# Mutations in a minibinder against the protein annotated as "RNA signal recognition particle 4.5S RNA"

The binder covered a surface made of helices, a few strand residues and a long loop, rich in methionines and aromatic side chains with charged residues among them. This surface belongs to a protein annotated as "RNA signal recognition particle 4.5S RNA", and the binder was a 64-residue chain with three helices. All structures and binding effects described here were computed, not measured.

Target sequence: MEGMERYVDGFLLPIAKDKVNEYREMAQKSGEIWRELGALEYYECVGDDLDVEDMVSFKKAANASEDETVIFSWVVFESKEHRDRVNEALMSDPRIKEMMESGVEPPFDYRRMAYGGFKTLVRL

Starting binder sequence: MSEEEKKRILEIIEELIPLAEKAKRKGNKTKLYGLFWVAVQYLMFLPADSEFKEAVERLLKAFQ

The two are predicted to dock like this:
């Protein structure tokens, strides 16, 4: 079916447990812009039940320390072409220059963030 | 925000600029989009004063 092909950008990053609320506030603001520009869904999830033996855990996958948890996030688009259009629109949005606020240093290290795009394999 | 925090954020902005330029030059759209998400997060935490204005303009231009 044309236009039923979904595309997902994914994020995985470690974060200090005491910085989750700061991250939530940041992600709320940025996610609202993505939704306004056309992203179909936007999820930011914090680790809860991640202790897994004999398999690769999300903490291990993210190289999280014992004092950290994991953020697992994704953005859903109609297609890869739509994902590209939304991101291009975001990069040229004049509101980005005006988002500056007095605040706290961002609560994450981008060098430890995984990011990439995924084609839908199965959608039910 | 402390002067040390401002310095670290400015250093991150200066680090992101060549990464974004390279991603754009190579046509690596996925890397460019991920770097831009990061840039937006750092911009939201900057104080609105003139000492960062030039670095911010250079950063945003790197994505264009």
């Amino acid at each position: 079916m044309e236009g039923m092909e979904r595309y997902v950008d994914g994020f995985l990053l470690p974060i200090a447990k005491d910085k989750v609320n700061e991250y939530r506030e940041m992600a709320q603001k940025s996610g609202e812009i993505w939704r306004e520009l056309g992203a179909l869904e936007y999820y930011e999830c914090v680790g809860d039940d991640l202790d897994v033996e004999d398999m690769v855990s999300f903490k291990k996958a993210a190289n999280a320390s014992e004092d950290e948890t994991v953020i697992f996030s994704w953005v859903v688009f109609e297609s890869k072409e739509h994902r590209d259009r939304v991101n291009e629109a975001l990069m040229s949005d004049p509101r980005i220059k005006e988002m500056m606020e007095s605040g706290v240093e961002p609560p994450f290290d981008y060098r430890r963030m995984a990011y990439g795009g995924f084609k839908t394999l199965v959608r039910l | 925000m402390s002067e040390e925090e401002k310095k670290r954020i400015l250093e991150i902005i200066e680090e992101l600029i060549p990464l974004a330029e390279k991603a754009k030059r190579k046509g690596n759209k996925t890397k460019l989009y991920g770097l831009f998400w990061v840039a937006v997060q750092y911009l939201m935490f900057l104080p609105a004063d003139s000492e960062f204005k030039e670095a911010v303009e250079r950063l945003l231009k790197a994505f264009q």

Each design was made from the best design so far and compared with it. Mutations, always in the binder, were carried forward only when predicted binding improved.

## F36L, Q41G and L43P

F36L, Q41G and L43P were modeled together and appeared to impair binding. L36 kept target L90 and M91 but lost I96, while G41 traded packing against target M26 and F108 for a backbone hydrogen bond to S30. P43 reached target K29. Glycine and proline may both have destabilized the second helix, though no single mutation could be blamed.

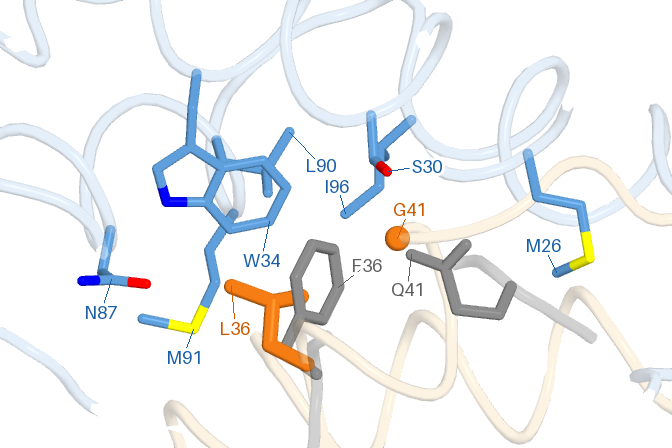
F36L and Q41G, with old side chains in gray, new ones in orange and target residues, including M26, S30, L90, M91 and I96, in blue. The close-ups each come from a single predicted structure, whose polar contacts are dashed; some don't hold up in repeat predictions, and the text doesn't count them.

## L16W, F36W and E57W

For L16W, F36W and E57W, the prediction was much weaker binding. Previously, L16 had rested on target Y110, F36 had sat against target L90, M91 and I96, and E57 had paired with target K97. The mutant could not be placed reliably, so crowding by three tryptophans remained only a plausible explanation.

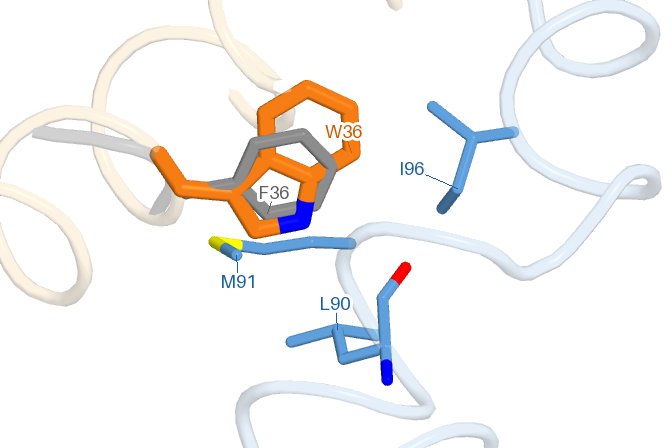
F36W with target L90, M91 and I96.

## L32D, M44A and F45L

The complex bearing L32D, M44A and F45L was predicted to be looser. D32 only grazed target M91, and A44 gave up most of the methionine's contact with target M26, K29 and M99. L45 retained target M26, V104 and P106 but lost E105 and P107. Reduced nonpolar packing probably outweighed the contacts gained elsewhere.

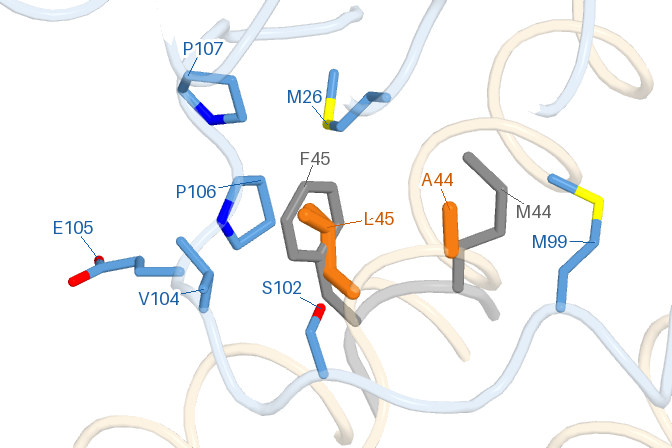
F45L and M44A with target M26, M99, S102 and V104 through P107.

## M1R

Introducing M1R lowered predicted binding. M1 had brushed target G103, V104 and E105, whereas arginine found no lasting partner. Distant salt bridges, from binder K29 to target D84 and from binder E57 to target K97, also disappeared. The local contacts did little to explain the result.

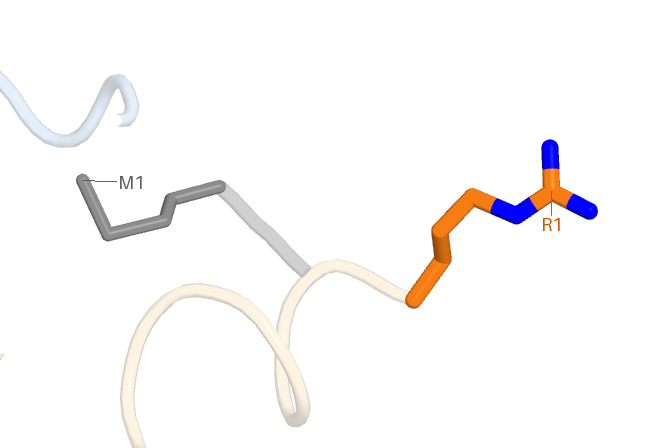
M1R, with the old binder laid onto the new pose and no target residue close enough to draw.

## T30S, Y33K and M44V

In the T30S, Y33K and M44V variant, the binder's modeled hold was far weaker, and no reliable arrangement emerged. Y33 had lain across target R83, D84, N87, E88, M91 and Y115, hydrogen bonding to E88. Losing that ring may have been costly, but the hydrogen bond from T30 to target R83 and the packing of binder M44 were also at stake.

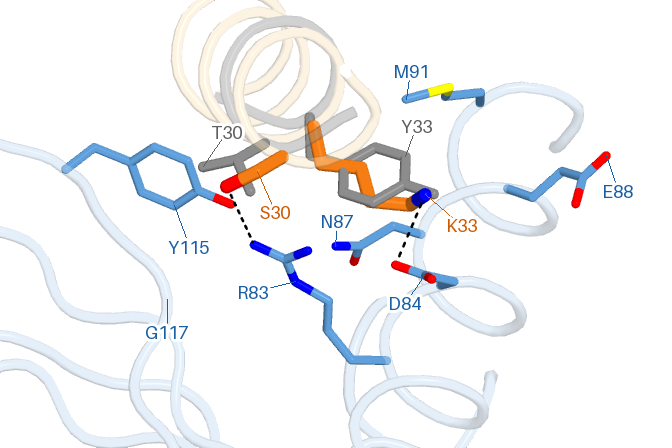
Y33K and T30S with target R83, D84, N87, E88, M91 and Y115.

## F63M

Modeled alone, F63M appeared to impair binding. The phenylalanine, near the end of the third helix, had leaned on target M91, which the methionine hardly reached. A rigid ring may suit this spot better than a flexible chain.

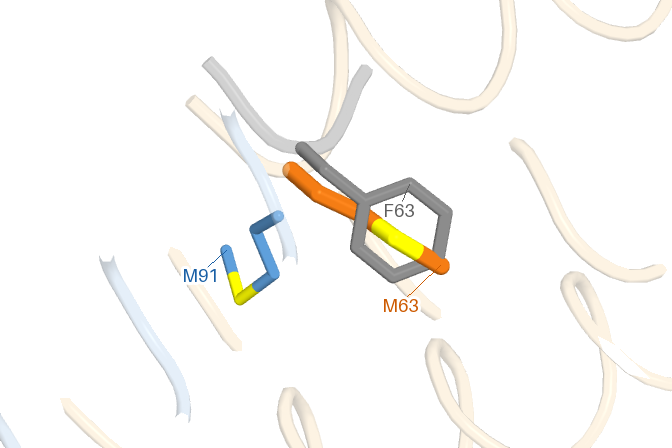
F63M with target M91.

## M44R

For M44R, predicted binding was about unchanged, and the starting design stayed in place. Arginine preserved packing against target M26, K29 and M99 and added hydrogen bonds to target S30 and the M26 backbone, while binder F63 lost its packing against target M91. The long arginine stem apparently stood in for methionine without a net gain.

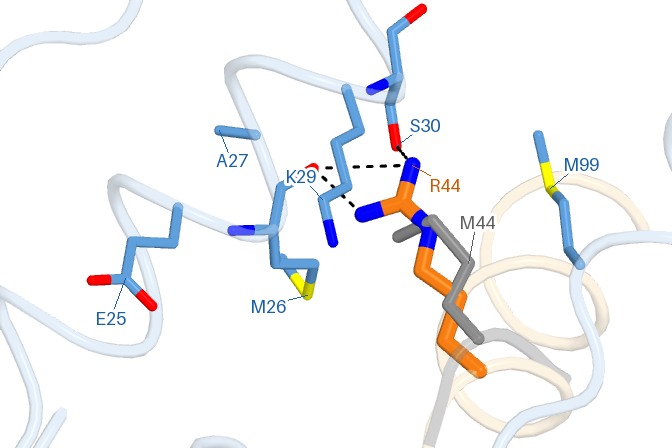
M44R with target M26, K29, S30 and M99.

## I9T

The complex bearing I9T was predicted to be tighter, and this became the best design so far. In the first helix, isoleucine had contacted target E105 and P106, and threonine kept only P106. Binder F45 gained a backbone hydrogen bond with target V104, and binder P47 met target G103, although two salt bridges elsewhere were lost. The smaller side chain may have let the target loop settle against the binder.

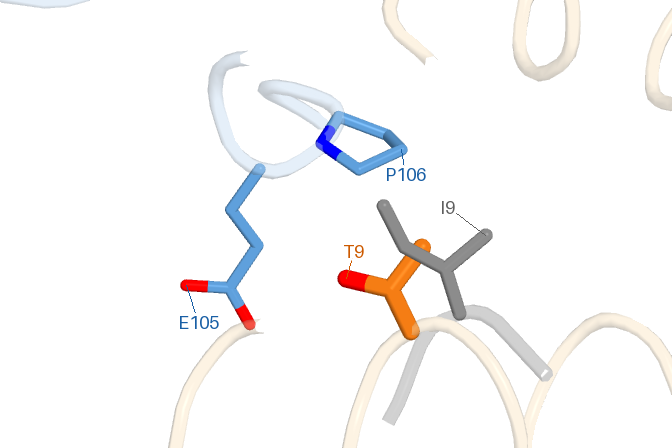
I9T with target E105 and P106.

## T30E

Introducing T30E left predicted binding about the same, so it was not kept. Threonine had rested on target Y115, whereas glutamate formed salt bridges with target K80 and R83. Binder Y33 also lost contact with target Y115, so the new charge pairs may merely have offset lost packing.

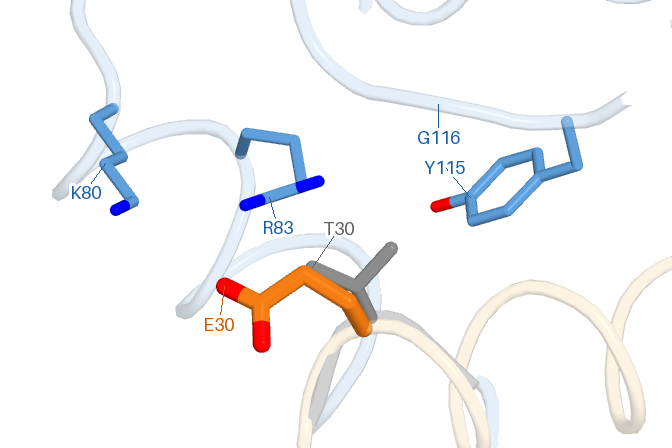
T30E with target K80, R83, Y115 and G116.

## L19P

In the L19P variant, the computed hold on the target was weaker. Leucine had packed against target Y110, but proline made no persistent contact, and binder E15 lost its hydrogen bond to the same tyrosine. Proline lacks the backbone NH that a helix uses, so it may also have distorted the first helix.

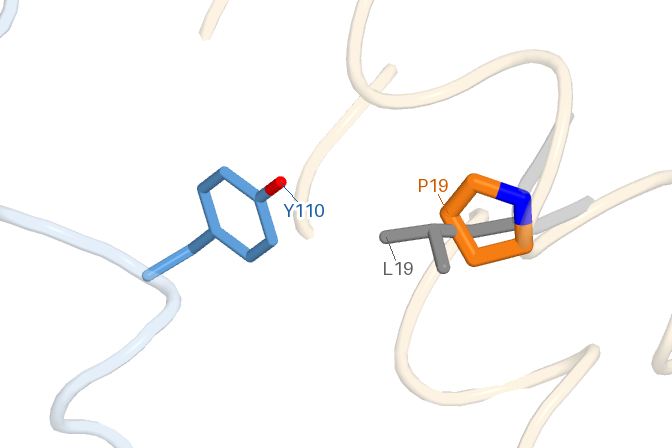
L19P with target Y110.

## Y42R

When Y42R was modeled, it appeared to impair binding severely. Binder Y42, in the second helix, had packed against target P106, F108 and Y110 and hydrogen bonded to the backbone of the latter two. The arginine variant had no dependable placement. The tyrosine's pairing of a flat ring with a hydroxyl was probably hard to replace against this loop.

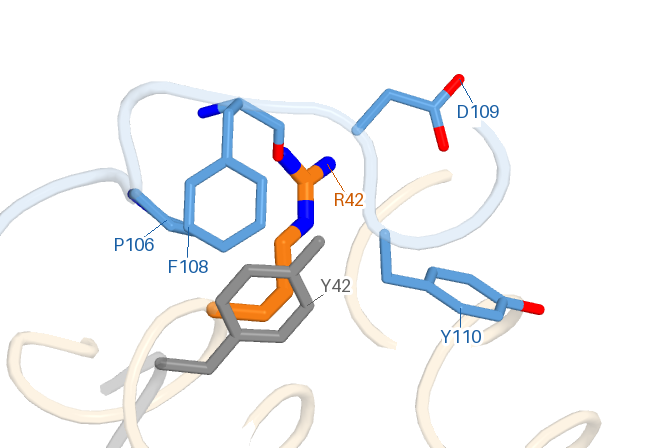
Y42R with target P106, F108, D109 and Y110.

## M44Y

For M44Y, the prediction was improved binding, and it joined I9T in the best design so far. Methionine had contacted target M26, K29, S30 and M99. Tyrosine let go of S30 but extended to target E25, E101 and S102, with backbone hydrogen bonds to the last two. Its broad ring seemed to bridge the target's helix and loop, a reach that arginine had not shown.

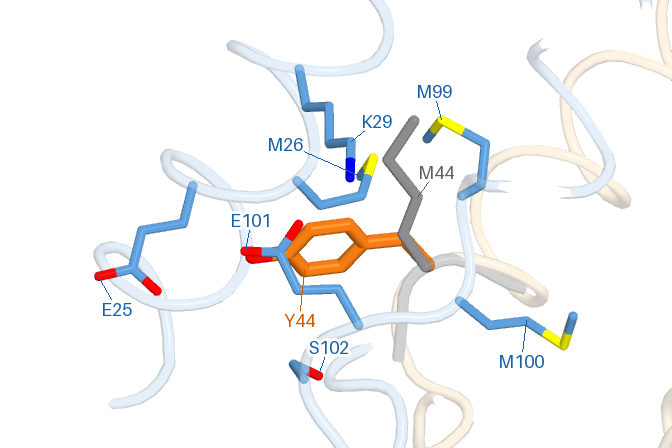
M44Y with target E25, M26, K29 and M99 through S102.

## F63L

The complex bearing F63L was predicted to be far looser. Both the old and new side chains only skimmed target M91, so local contacts did not explain the size of the drop. Far away, binder M1 and T9 lost target G103 and P106, while binder K29 gained salt bridges. Taken with F63M, this suggested that the ring might help maintain the binder's shape or seating.

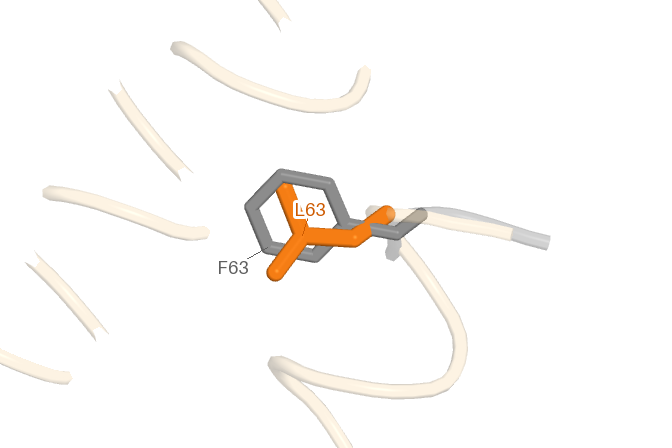
F63L, with no target residue close enough to draw.

## W37K

In the W37K variant, the predicted hold was essentially unchanged, and the mutation was not adopted. Tryptophan, in the middle of the second helix, had contacted target F11, S30, W34, Y42 and L90. Lysine kept F11 and W34 and formed a salt bridge with target E44, while binder V40 reached target W34. The charge pair plausibly compensated for the lost bulk.

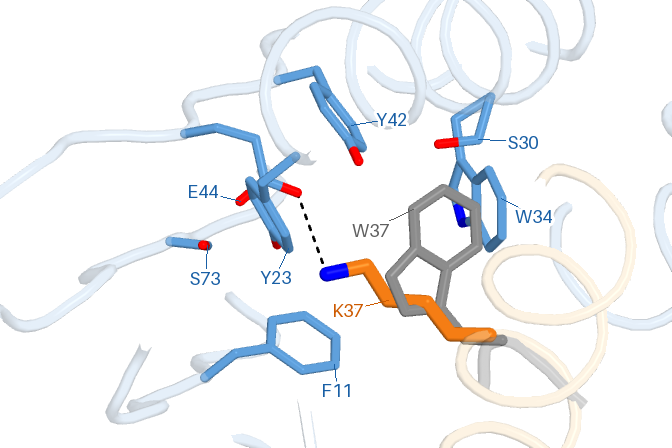
W37K with target F11, S30, W34, Y42 and E44.

## I12L

Introducing I12L lowered computed binding. Leucine stayed on target Y110 and added D109, but binder E5 and R8 lost their packing and salt bridge, respectively, with target E105, and binder M1 left target G103. The altered branching may have shifted the first helix along the target loop.

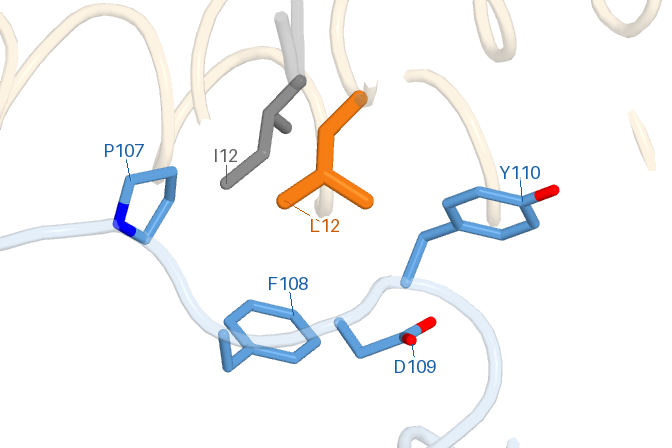
I12L with target P107, F108, D109 and Y110.

## Q41N

In the model, Q41N appeared to impair binding. The shorter amide still contacted target M26 and F108 and gained a hydrogen bond to S30. Nearby, binder W37 exchanged target S30 and Y42 for Y23 and F108, and binder Y44 lost target M99. Glutamine's extra length may have kept these neighbors better placed.

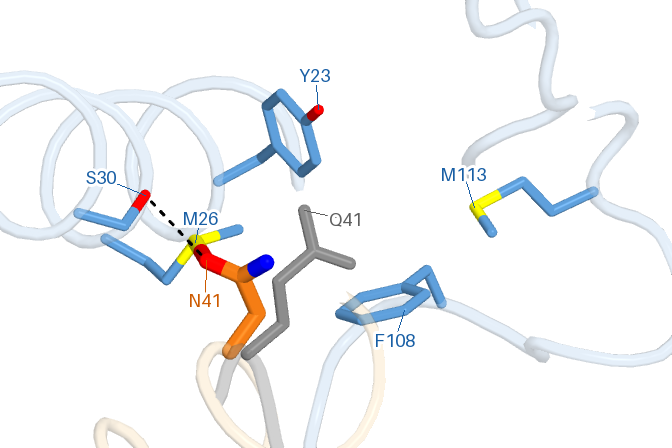
Q41N with target Y23, M26, S30, F108 and M113.

## W37K, A48R and K53I

For W37K, A48R and K53I together, predicted binding improved, and all three were kept. K37 again paired with target E44 and lay against target F11, W34 and Y42, while binder F36 and V40 both gained target W34. In the loop after the second helix, R48 packed against target M100, which alanine had only grazed. I53 lightly touched that methionine, where lysine had had no stable partner. Since W37K alone was neutral, the gain probably required one or both of the other mutations.

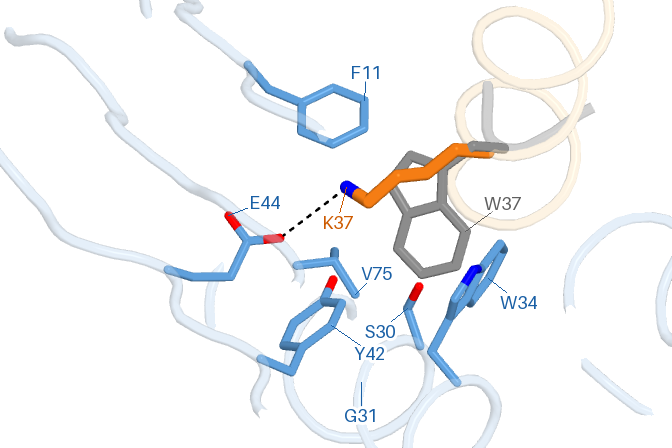
W37K with target F11, S30, W34, Y42, E44 and V75.

## The resulting binder

The best design overall carried I9T, W37K, M44Y, A48R and K53I. It was predicted to bind far better than the starting design, and its interface was modeled with confidence.

Final binder sequence: MSEEEKKRTLEIIEELIPLAEKAKRKGNKTKLYGLFKVAVQYLYFLPRDSEFIEAVERLLKAFQ

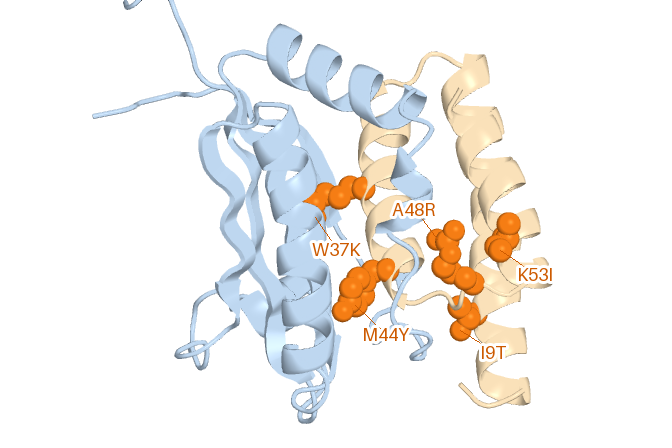
The whole final complex, with the target in pale blue, the binder in pale orange and side chains that differ from the start as orange spheres.

## What the target wants from a binder

The predictions favored an interface carried by the binder's second helix, with aromatic side chains along it. The clearest cases were tyrosine at 42, against target P106, F108 and Y110, and tyrosine at 44, spanning the target's helix and loop. Binder Y33 and F36 around target M91, and binder F45 beside target P106, also looked valuable, but were changed only alongside other mutations. Position 41 did better with glutamine than asparagine, and position 37 accepted either tryptophan or a lysine reaching target E44.

On the flanking helices, the predictions favored threonine over isoleucine at 9, nonpolar I12 and L19 against target Y110, and phenylalanine at 63 despite its modest contact. Binder R48 and I53, near target M100, were favored as a set with K37.

The changes to avoid, by these predictions, were prolines in the helices, several added tryptophans at once, and combined substitutions that stripped nonpolar packing from the second helix. Extra hydrogen bonds or salt bridges, as in M44R, T30E and Q41N, were not enough on their own to improve predicted binding.